Q: The target is an XRE family transcriptional regulator from Acetobacteraceae: MTQNITGRPIASMRSILADAVEMAGGQNAWARRTGIPQSVVSETLNERREVSESIVNALGYVTRTVCIPMKGQNHA

The starting antibody Fv, numbered sequentially along each chain, is: VH: QVQLVQSGAEVKKPGSSVKVSCKASGYTFTNYVIHWVRQAPGQGLEWIGVIVLPNGETAYNQKFKGRATITADKSTSTAYMELSSLRSEDTAVYYCARFDFSFLLGRSSNFVWGQGTLVTVSS VL: QIQLTQSPSSLSASVGDRVTITCSASSSVYRVYWYQQKPGKAPKAWIYKTSNLYSGVPSRFSGSGSGTDYTLTISSLQPEDFATYYCQQLLNDESTFGGGTKVEIK

This is the structural model for those sequences.
Amino acid sequence: MTQNITGRPIASMRSILADAVEMAGGQNAWARRTGIPQSVVSETLNERREVSESIVNALGYVTRTVCIPMKGQNHA
Amino acid sequence: QVQLVQSGAEVKKPGSSVKVSCKASGYTFTNYVIHWVRQAPGQGLEWIGVIVLPNGETAYNQKFKGRATITADKSTSTAYMELSSLRSEDTAVYYCARFDFSFLLGRSSNFVWGQGTLVTVSS
Amino acid sequence: QIQLTQSPSSLSASVGDRVTITCSASSSVYRVYWYQQKPGKAPKAWIYKTSNLYSGVPSRFSGSGSGTDYTLTISSLQPEDFATYYCQQLLNDESTFGGGTKVEIK
């Protein structure tokens, strides 16, 4: 029996990052625990940096590339 | 359901120290962050610091660094905040507050607040 | 350290009024939390993650904002809403609260 993998856009991981930072007691604490530079954490939360694979992995997730159908194509 | 119960009111002399306790009950003591906040009479809320309970890491408001010490005892699910070299300006209600990780996975996220501990510093 | 500036520091309003309280951060905070406090009582969680009402909070309350600018709005003030409201950020290493906005009866 095949189970569908539930995924989410990588940008949505910012909310999960914010949750993790708050649980850790701050950005420096989370950064020390994960080895991610604090500046990268801050810039990711402020949307000045895209969510990196290293952030995703530090949150306990993996990335996968998927293909989705094109929208609105007129096909002749 | 988590509840936070704090120790009773205290009257202290200037120059002494006070240690307020905050016992968590109702849920197991895992992945919690305990914040300490105070409120002087007629004033706003002032953050003191935080402890990360699994590993004991702390962070402090610079105003209190050197005078405040936050600790925890995992076996009793109790956090402590000690403030030394007390002055009359330290008269306040001291609150502990906990970020409940289980609510982060659900639909709501909140601080659970203790009832407060009045510390009065007078000669 | 991120400073949160609440405006106004106090206001007087009548039952039925629309009330808006602002919270401006010195730098981007991603989201804020709001608390209601009545005299002699601990603060109550009111709005979490900027716009989500805590369980039991009346629907006349709403929260919005992003980046540095956040608001709490009461669409039609009721007698039980007279209290002090605080905003808070939790993402910086030093959490900070706004100075509070006291809502009083006119």
């Amino acid at each position: 029996m095949t189970q569908n993998i539930t995924g989410r856009p990588i940008a949505s991981m910012r909310s999960i990052l914010a949750d993790a930072v708050e649980m850790a007691g701050g950005q420096n604490a989370w950064a020390r625990r994960t080895g991610i530079p604090q500046s990268v954490v801050s810039e990711t939360l402020n949307e000045r940096r895209e969510v990196s694979e290293s952030i995703v992995n530090a949150l306990g997730y993996v990335t996968r590339t998927v293909c989705i159908p094109m929208k609105g194509q007129n096909h002749a | 359901q988590v509840q936070l119960v704090q120790s009773g009111a205290e009257v202290k002399k200037p120059g002494s120290s006070v240690k307020v306790s905050c016992k968590a009950s109702g849920y197991t003591f895992t992945n919690y962050v305990i914040h300490w906040v105070r409120q002087a009479p007629g004033q706003g809320l002032e953050w003191i610091g935080v402890i990360v309970l699994p590993n004991g890491e702390t962070a402090y408001n610079q105003k209190f660094k050197g005078r405040a010490t936050i600790t925890a005892d995992k076996s009793t699910s109790t956090a402590y905040m000690e403030l030394s070299s007390l002055r009359s300006e330290d008269t306040a209600v001291y609150y502990c507050a906990r970020f409940d990780f289980s609510f982060l996975l659900g639909r709501s996220s909140n601080f659970v607040w203790g009832q407060g501990t009045l510390v009065t510093v007078s000669s | 350290q991120i400073q949160l500036t609440q405006s106004p520091s106090s206001l007087s309003a009548s039952v039925g009024d629309r009330v808006t309280i602002t919270c401006s951060a010195s730098s981007s905070v991603y989201r804020v939390y709001w608390y209601q406090q009545k005299p002699g009582k601990a603060p109550k969680a009111w709005i979490y993650k900027t716009s989500n009402l805590y369980s039991g909070v009346p629907s006349r309350f709403s929260g919005s904002g992003s980046g540095t600018d956040y608001t709490l709005t009461i669409s039609s003030l009721q007698p039980e809403d007279f209290a002090t409201y605080y905003c808070q950020q939790l993402l910086n290493d030093e959490s900070t609260f706004g100075g509070g906005t006291k809502v009083e009866i006119k």

A: All structures here are modeled, so every effect on binding is a prediction, not a measurement.

Q: What happens with heavy-chain F99L and F103L in CDR-H3?

A: Phe99 rests against target Glu22, while Phe103 has no lasting contact. The mutant ranks about level with the start, which remains the parent. Neither leucine engages the target, and heavy-chain Phe101 loses target Met23, so these contacts seem dispensable here.

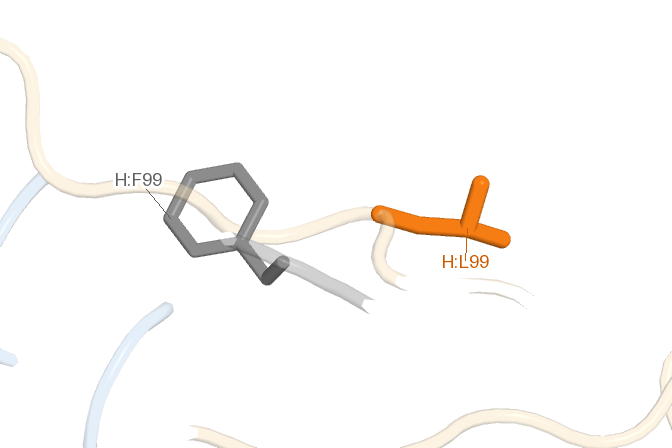
Heavy-chain F99L, with the old binder overlaid on the new pose: old side chains are gray, new ones orange and target residues blue, though none is near enough to appear here. Dashes in these pictures mark polar contacts in a single prediction; some don't hold up in repeat predictions, and the text doesn't count them.

Q: And light-chain Y30G with V32I, in CDR-L1?

A: Tyr30 lies against target Arg14, Ser15 and Ala18 and hydrogen-bonds to the Ser15 backbone; Val32 makes no regular contact. This pair ranks lower. Neither replacement holds the target, although light-chain Arg31 gains a hydrogen bond to Ser15. Losing the ring's fit against the helix is the likelier cause.

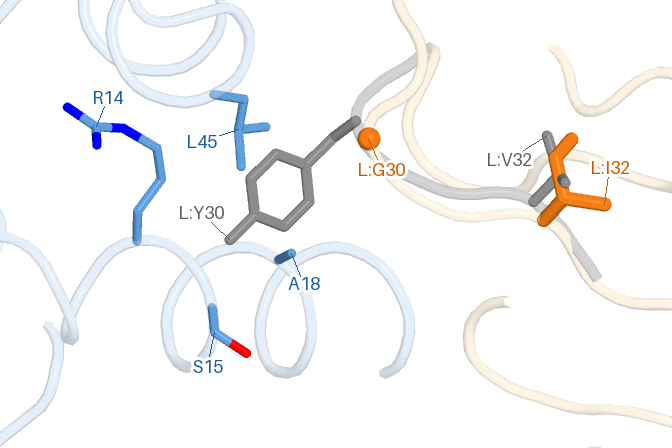
Light-chain Y30G and V32I, with target Arg14, Ser15, Ala18 and Leu45.

Q: What about heavy-chain F101L with light-chain N92Y?

A: Phe101 touches target Met23, and Asn92, in CDR-L3, grazes target Gly26. The mutant ranks higher and becomes the parent. Leu101 reaches both Asp19 and Met23 on the target, while Tyr92 meets target Gln27. Broader packing probably helps, but either substitution could be responsible.

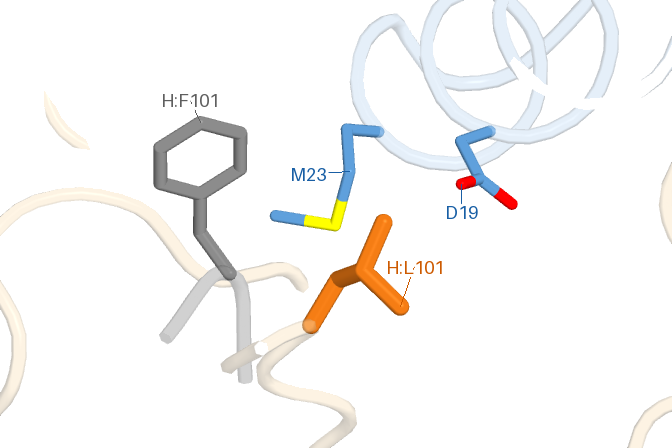
Heavy-chain F101L, with target Asp19 and Met23.

Q: How do light-chain Y30F and D93T fare?

A: Tyr30 bonds to target Ser15. Asp93 touches target Gly26 and hydrogen-bonds to the Gln27 and Asn28 backbone and the Asn28 side chain. The pair is predicted to destabilize the complex greatly, leaving no reliable pose. Phenylalanine lacks the hydroxyl and threonine the carboxylate, so both may give up hydrogen bonds.

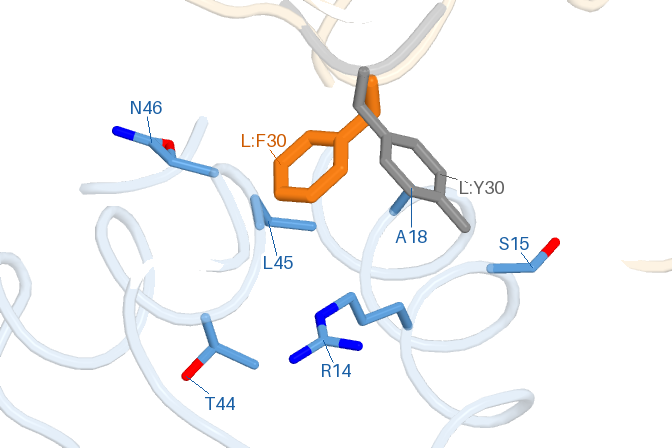
Light-chain Y30F overlaid on the parent's pose, near target Arg14, Ser15 and Ala18.

Q: And heavy-chain E57G with light-chain Y33D?

A: Glu57, in CDR-H2, forms a salt bridge with target Arg33; Tyr33 touches and hydrogen-bonds to target Glu22. The mutant ranks far lower, and its placement is uncertain. Glycine cannot keep the bridge, and aspartate may repel Glu22.

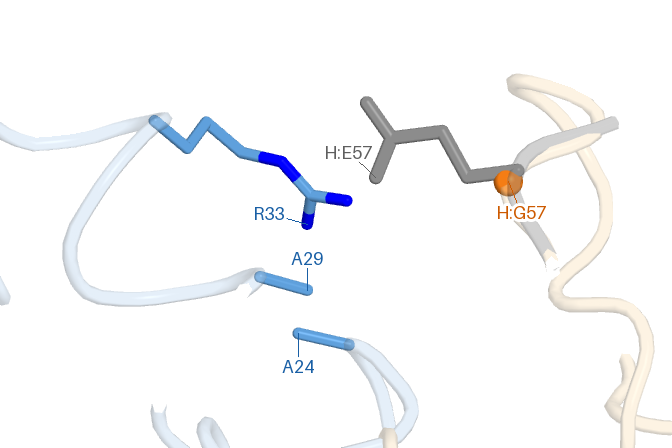
Heavy-chain E57G overlaid on the parent's pose, near target Ala24, Ala29 and Arg33.

Q: What do light-chain R31E and L91V do?

A: Arg31 forms salt bridges with target Asp19 and Glu22. Leu91 nestles among target Ala18, Val21, Glu22 and Leu45, its backbone bonded to that of Gln27. Together they rank far lower, without a dependable pose. Charge reversal beside two acids is a plausible cause, though the shorter valine may contribute.

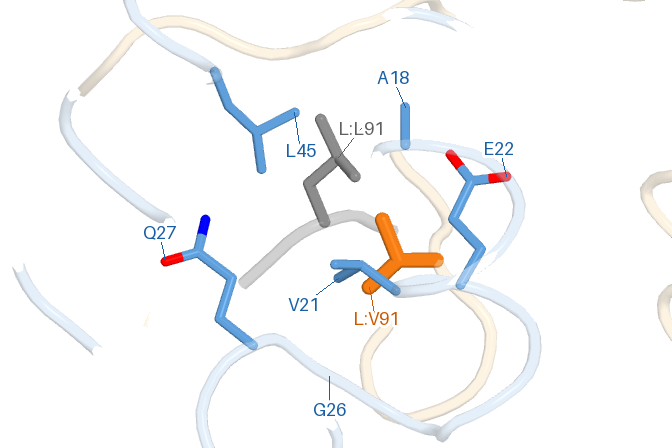
Light-chain L91V overlaid on the parent's pose, near target Ala18, Val21, Glu22 and Leu45.

Q: What about light-chain Y30K alone?

A: This replaces the ring lying along target Arg14, Ser15 and Ala18, and is predicted to destabilize the complex severely. No clear arrangement emerges. Since glycine's mutant suffers less, lysine may add a penalty beyond the missing ring, perhaps repulsion from Arg14.

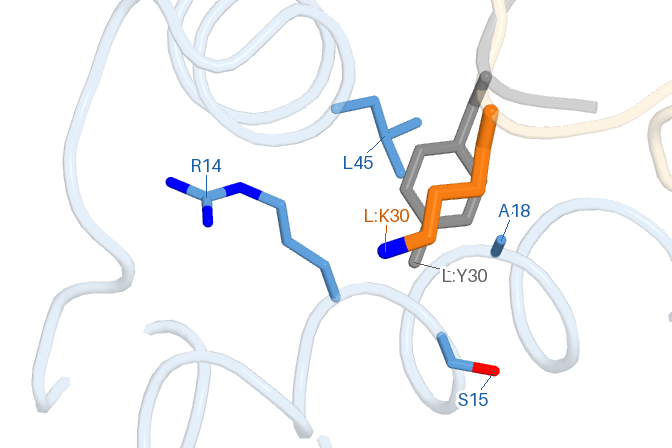
Light-chain Y30K overlaid on the parent's pose, near target Arg14, Ser15 and Ala18.

Q: And light-chain L91R?

A: Leu91 occupies the largely nonpolar patch around target Ala18, Val21 and Leu45. Arginine ranks far lower, and its contacts cannot be trusted. A long, charged side chain is probably costly to bury there, even beside target Glu22.

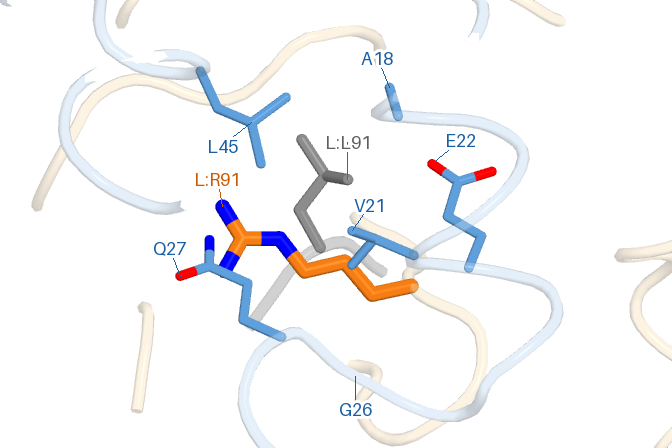
Light-chain L91R overlaid on the parent's pose, near target Ala18, Val21, Glu22 and Leu45.

Q: How about heavy-chain N31S with light-chain Y92W?

A: Asn31, in CDR-H1, only brushes target Met23, while Tyr92 leans on target Gln27. The mutant ranks much lower, with no settled binding mode. Tryptophan may be too bulky, but its effect cannot be separated from serine's.

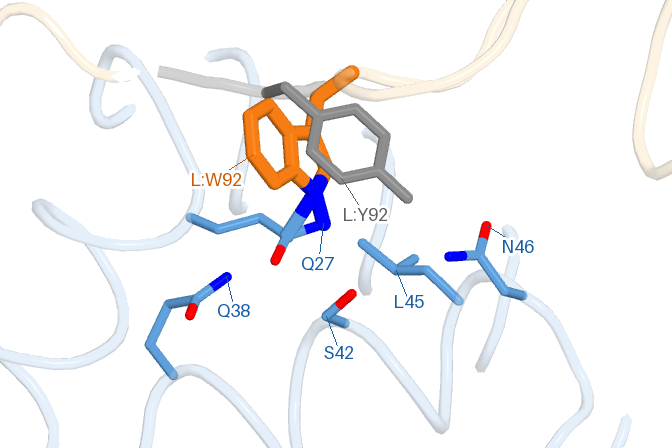
Light-chain Y92W, with target Gln27, Ser42 and Asn46 among its neighbors.

Q: What does light-chain L90R do?

A: Leu90 sits against target Glu22. The ranking is essentially unchanged, and the parent stays. Arginine keeps that contact and adds a salt bridge to it, while light-chain Leu91 loses target Val21. The gain and loss may cancel.

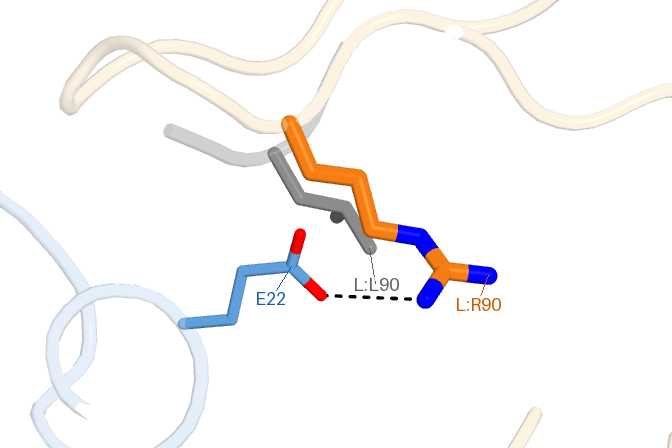
Light-chain L90R, with target Glu22.

Q: And heavy-chain N31F with light-chain Y30A and D93Y?

A: Asn31 skims target Met23, Tyr30 covers the helix around target Ser15, and Asp93 bonds to target Gln27 and Asn28. Strong destabilization is predicted, and the antibody cannot be placed reliably. Removing both the ring at 30 and the carboxylate at 93 could explain it.

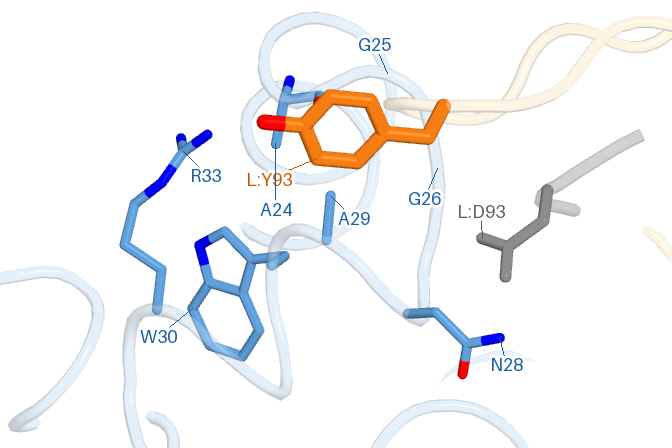
Light-chain D93Y overlaid on the parent's pose, near target Gly26, Asn28 and Ala29.

Q: What about light-chain S28W?

A: Ser28, in CDR-L1, touches target Asn46. Tryptophan ranks far lower and yields no trustworthy pose. This spot may lack room for a large ring.

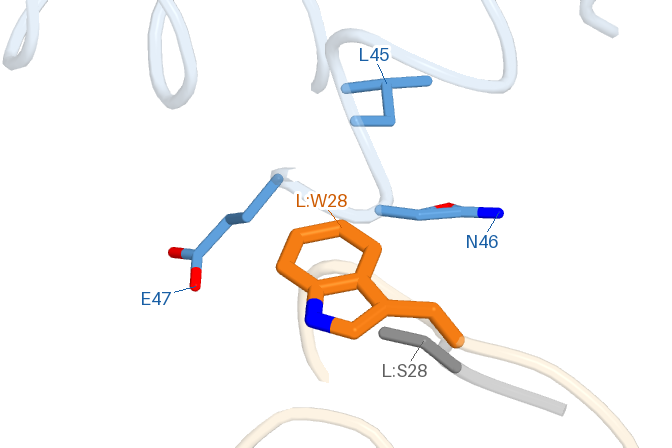
Light-chain S28W overlaid on the parent's pose, near target Leu45, Asn46 and Glu47.

Q: How does heavy-chain E57S fare with light-chain L91F and D93W?

A: Glu57 pairs with target Arg33, Leu91 fills the nonpolar patch, and Asp93 bonds to target Gln27 and Asn28. The mutant ranks far lower, its geometry unresolved. Two aromatic rings may crowd CDR-L3, while serine forfeits the salt bridge.

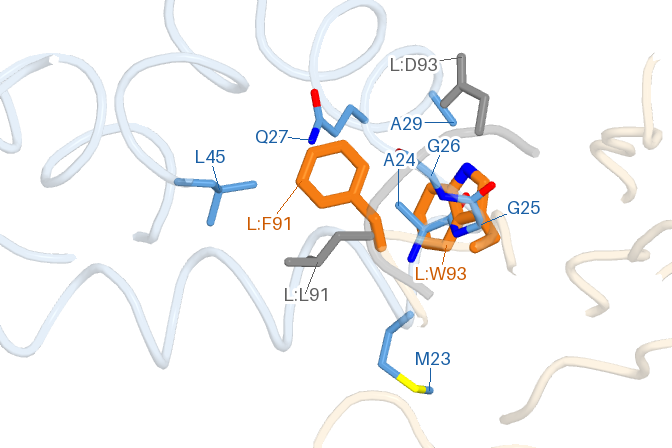
Light-chain L91F and D93W overlaid on the parent's pose, near target Gly26, Gln27 and Leu45.

Q: And light-chain Y30H, R31P and L90T?

A: All three original residues meet one target helix: Tyr30 around Ser15, Arg31 at Asp19 and Glu22, and Leu90 at Glu22. The combination is predicted to destabilize the complex sharply, with no credible pose. Proline removes the positive charge and may distort CDR-L1, though no single substitution can be blamed.

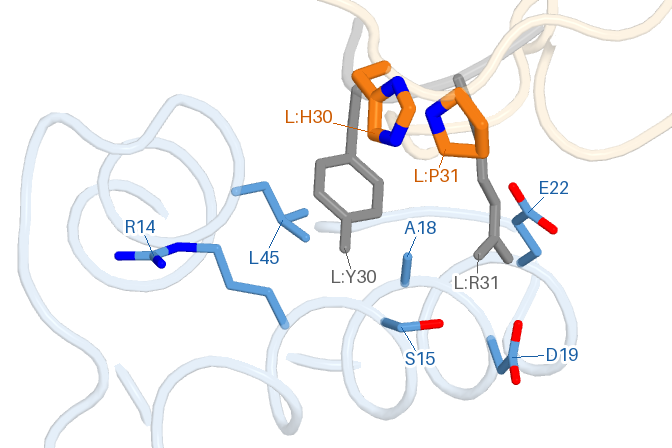
Light-chain Y30H and R31P overlaid on the parent's pose, near target Ser15, Asp19 and Glu22.

Q: What does light-chain D93L do alone?

A: Asp93 hydrogen-bonds to target Gln27 and Asn28, where a helix begins. Leucine ranks far lower, leaving the pose in doubt. It is similar in size but its side chain cannot accept hydrogen bonds, suggesting that the exposed backbone amides there need a polar partner.

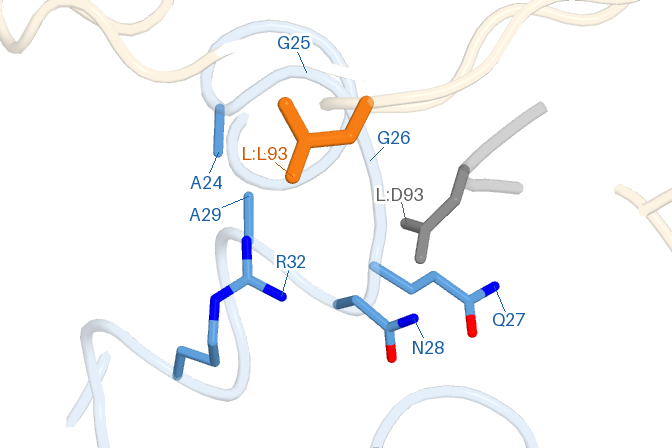
Light-chain D93L overlaid on the parent's pose, near target Gly26, Gln27 and Asn28.

Q: And light-chain L91I?

A: Leu91 contacts target Ala18, Val21, Glu22 and Leu45. Isoleucine is predicted to stabilize the complex, making this the new parent. It keeps those contacts except Val21, along with the backbone bond to target Gln27. Heavy-chain Leu104 picks up target Met23 and light-chain Asp93 bonds to the target's Ala29 backbone, while heavy-chain Leu101 loses target Asp19 and Met23. The different branching may let the interface settle more favorably.

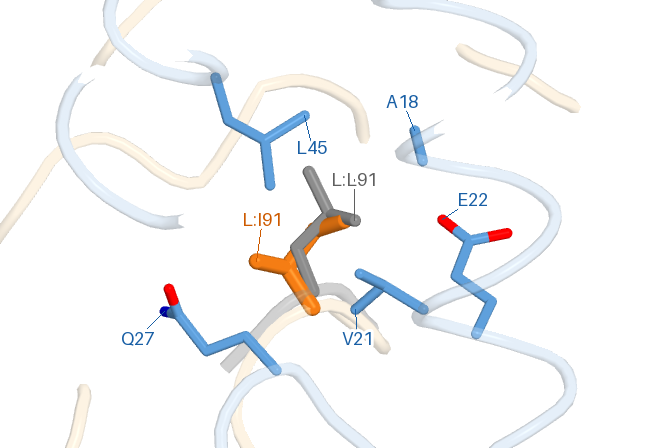
Light-chain L91I, with target Ala18, Val21, Glu22, Gln27 and Leu45.

Q: What about heavy-chain D100E with light-chain I91L and E94P?

A: Asp100 grazes target Met23, Ile91 sits in the nonpolar patch, and Glu94 has no lasting contact. This mutant ranks higher and becomes the parent. Glu100 remains marginal, Pro94 stays off the target, and Leu91 regains target Val21. Heavy-chain Val50, Phe99 and Leu101 gain contacts with target Gly25, Glu22 and Asp19, respectively. Heavy-chain Leu104 leaves Met23, and light-chain Ser28 and Asp93 lose hydrogen bonds to target Asn46 and Ala29.

Because leucine previously ranks below isoleucine, the benefit probably involves the other substitutions. Proline might stiffen CDR-L3, but the contacts do not settle the cause.

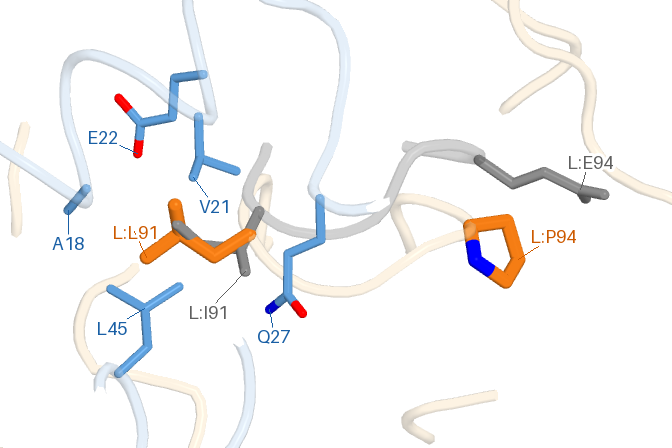
Light-chain I91L and E94P, with target Ala18, Val21, Glu22, Gln27 and Leu45.

Q: And heavy-chain L101K?

A: Leu101 lies against target Asp19 and Met23. Lysine ranks about the same, so the parent is kept. It only brushes Met23, and heavy-chain Arg107 loses its contacts with target Ile16 and Asp19, including a salt bridge. Why these losses cost so little is unclear.

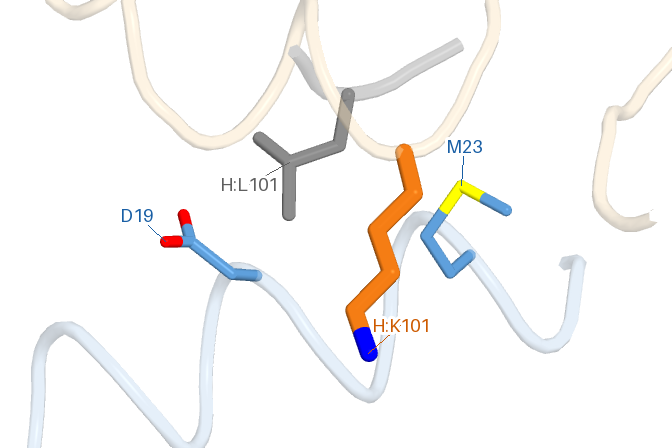
Heavy-chain L101K, with target Asp19 and Met23.

Q: Which design ranks highest overall?

A: The one carrying heavy-chain D100E and F101L with light-chain N92Y and E94P, which ranks far above the start: VH: QVQLVQSGAEVKKPGSSVKVSCKASGYTFTNYVIHWVRQAPGQGLEWIGVIVLPNGETAYNQKFKGRATITADKSTSTAYMELSSLRSEDTAVYYCARFELSFLLGRSSNFVWGQGTLVTVSS VL: QIQLTQSPSSLSASVGDRVTITCSASSSVYRVYWYQQKPGKAPKAWIYKTSNLYSGVPSRFSGSGSGTDYTLTISSLQPEDFATYYCQQLLYDPSTFGGGTKVEIK

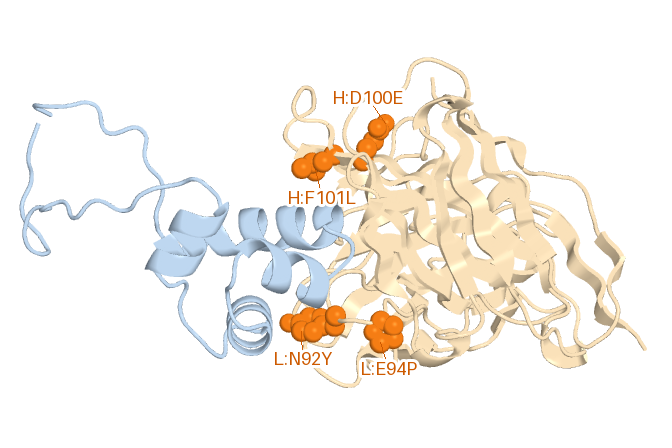
The final complex, with the target pale blue, the binder pale orange and side chains that differ from the start as orange spheres.

Q: What does this target want from a binder?

A: The predictions favor an interface carried mainly by the light chain. They prefer its Tyr30 against the helix at target Ser15, leucine or isoleucine at 91 in the patch around target Ala18 and Leu45, and Asp93 bonding to target Gln27 and Asn28.

They also favor complementary charges and hydrogen bonds: light-chain Arg31 and Tyr33 facing the target's acidic Asp19 and Glu22 surface, and heavy-chain Glu57 facing target Arg32 and Arg33. That evidence comes from combined substitutions, as does the case for light-chain Tyr92, which in the final design bonds to the backbone of target Ser42 and Asn46.

Heavy-chain 99, 101 and 103 and light-chain 90 appear more tolerant. On the light chain, the predictions argue most directly against tryptophan at 28, lysine at 30, arginine at 91 and leucine at 93.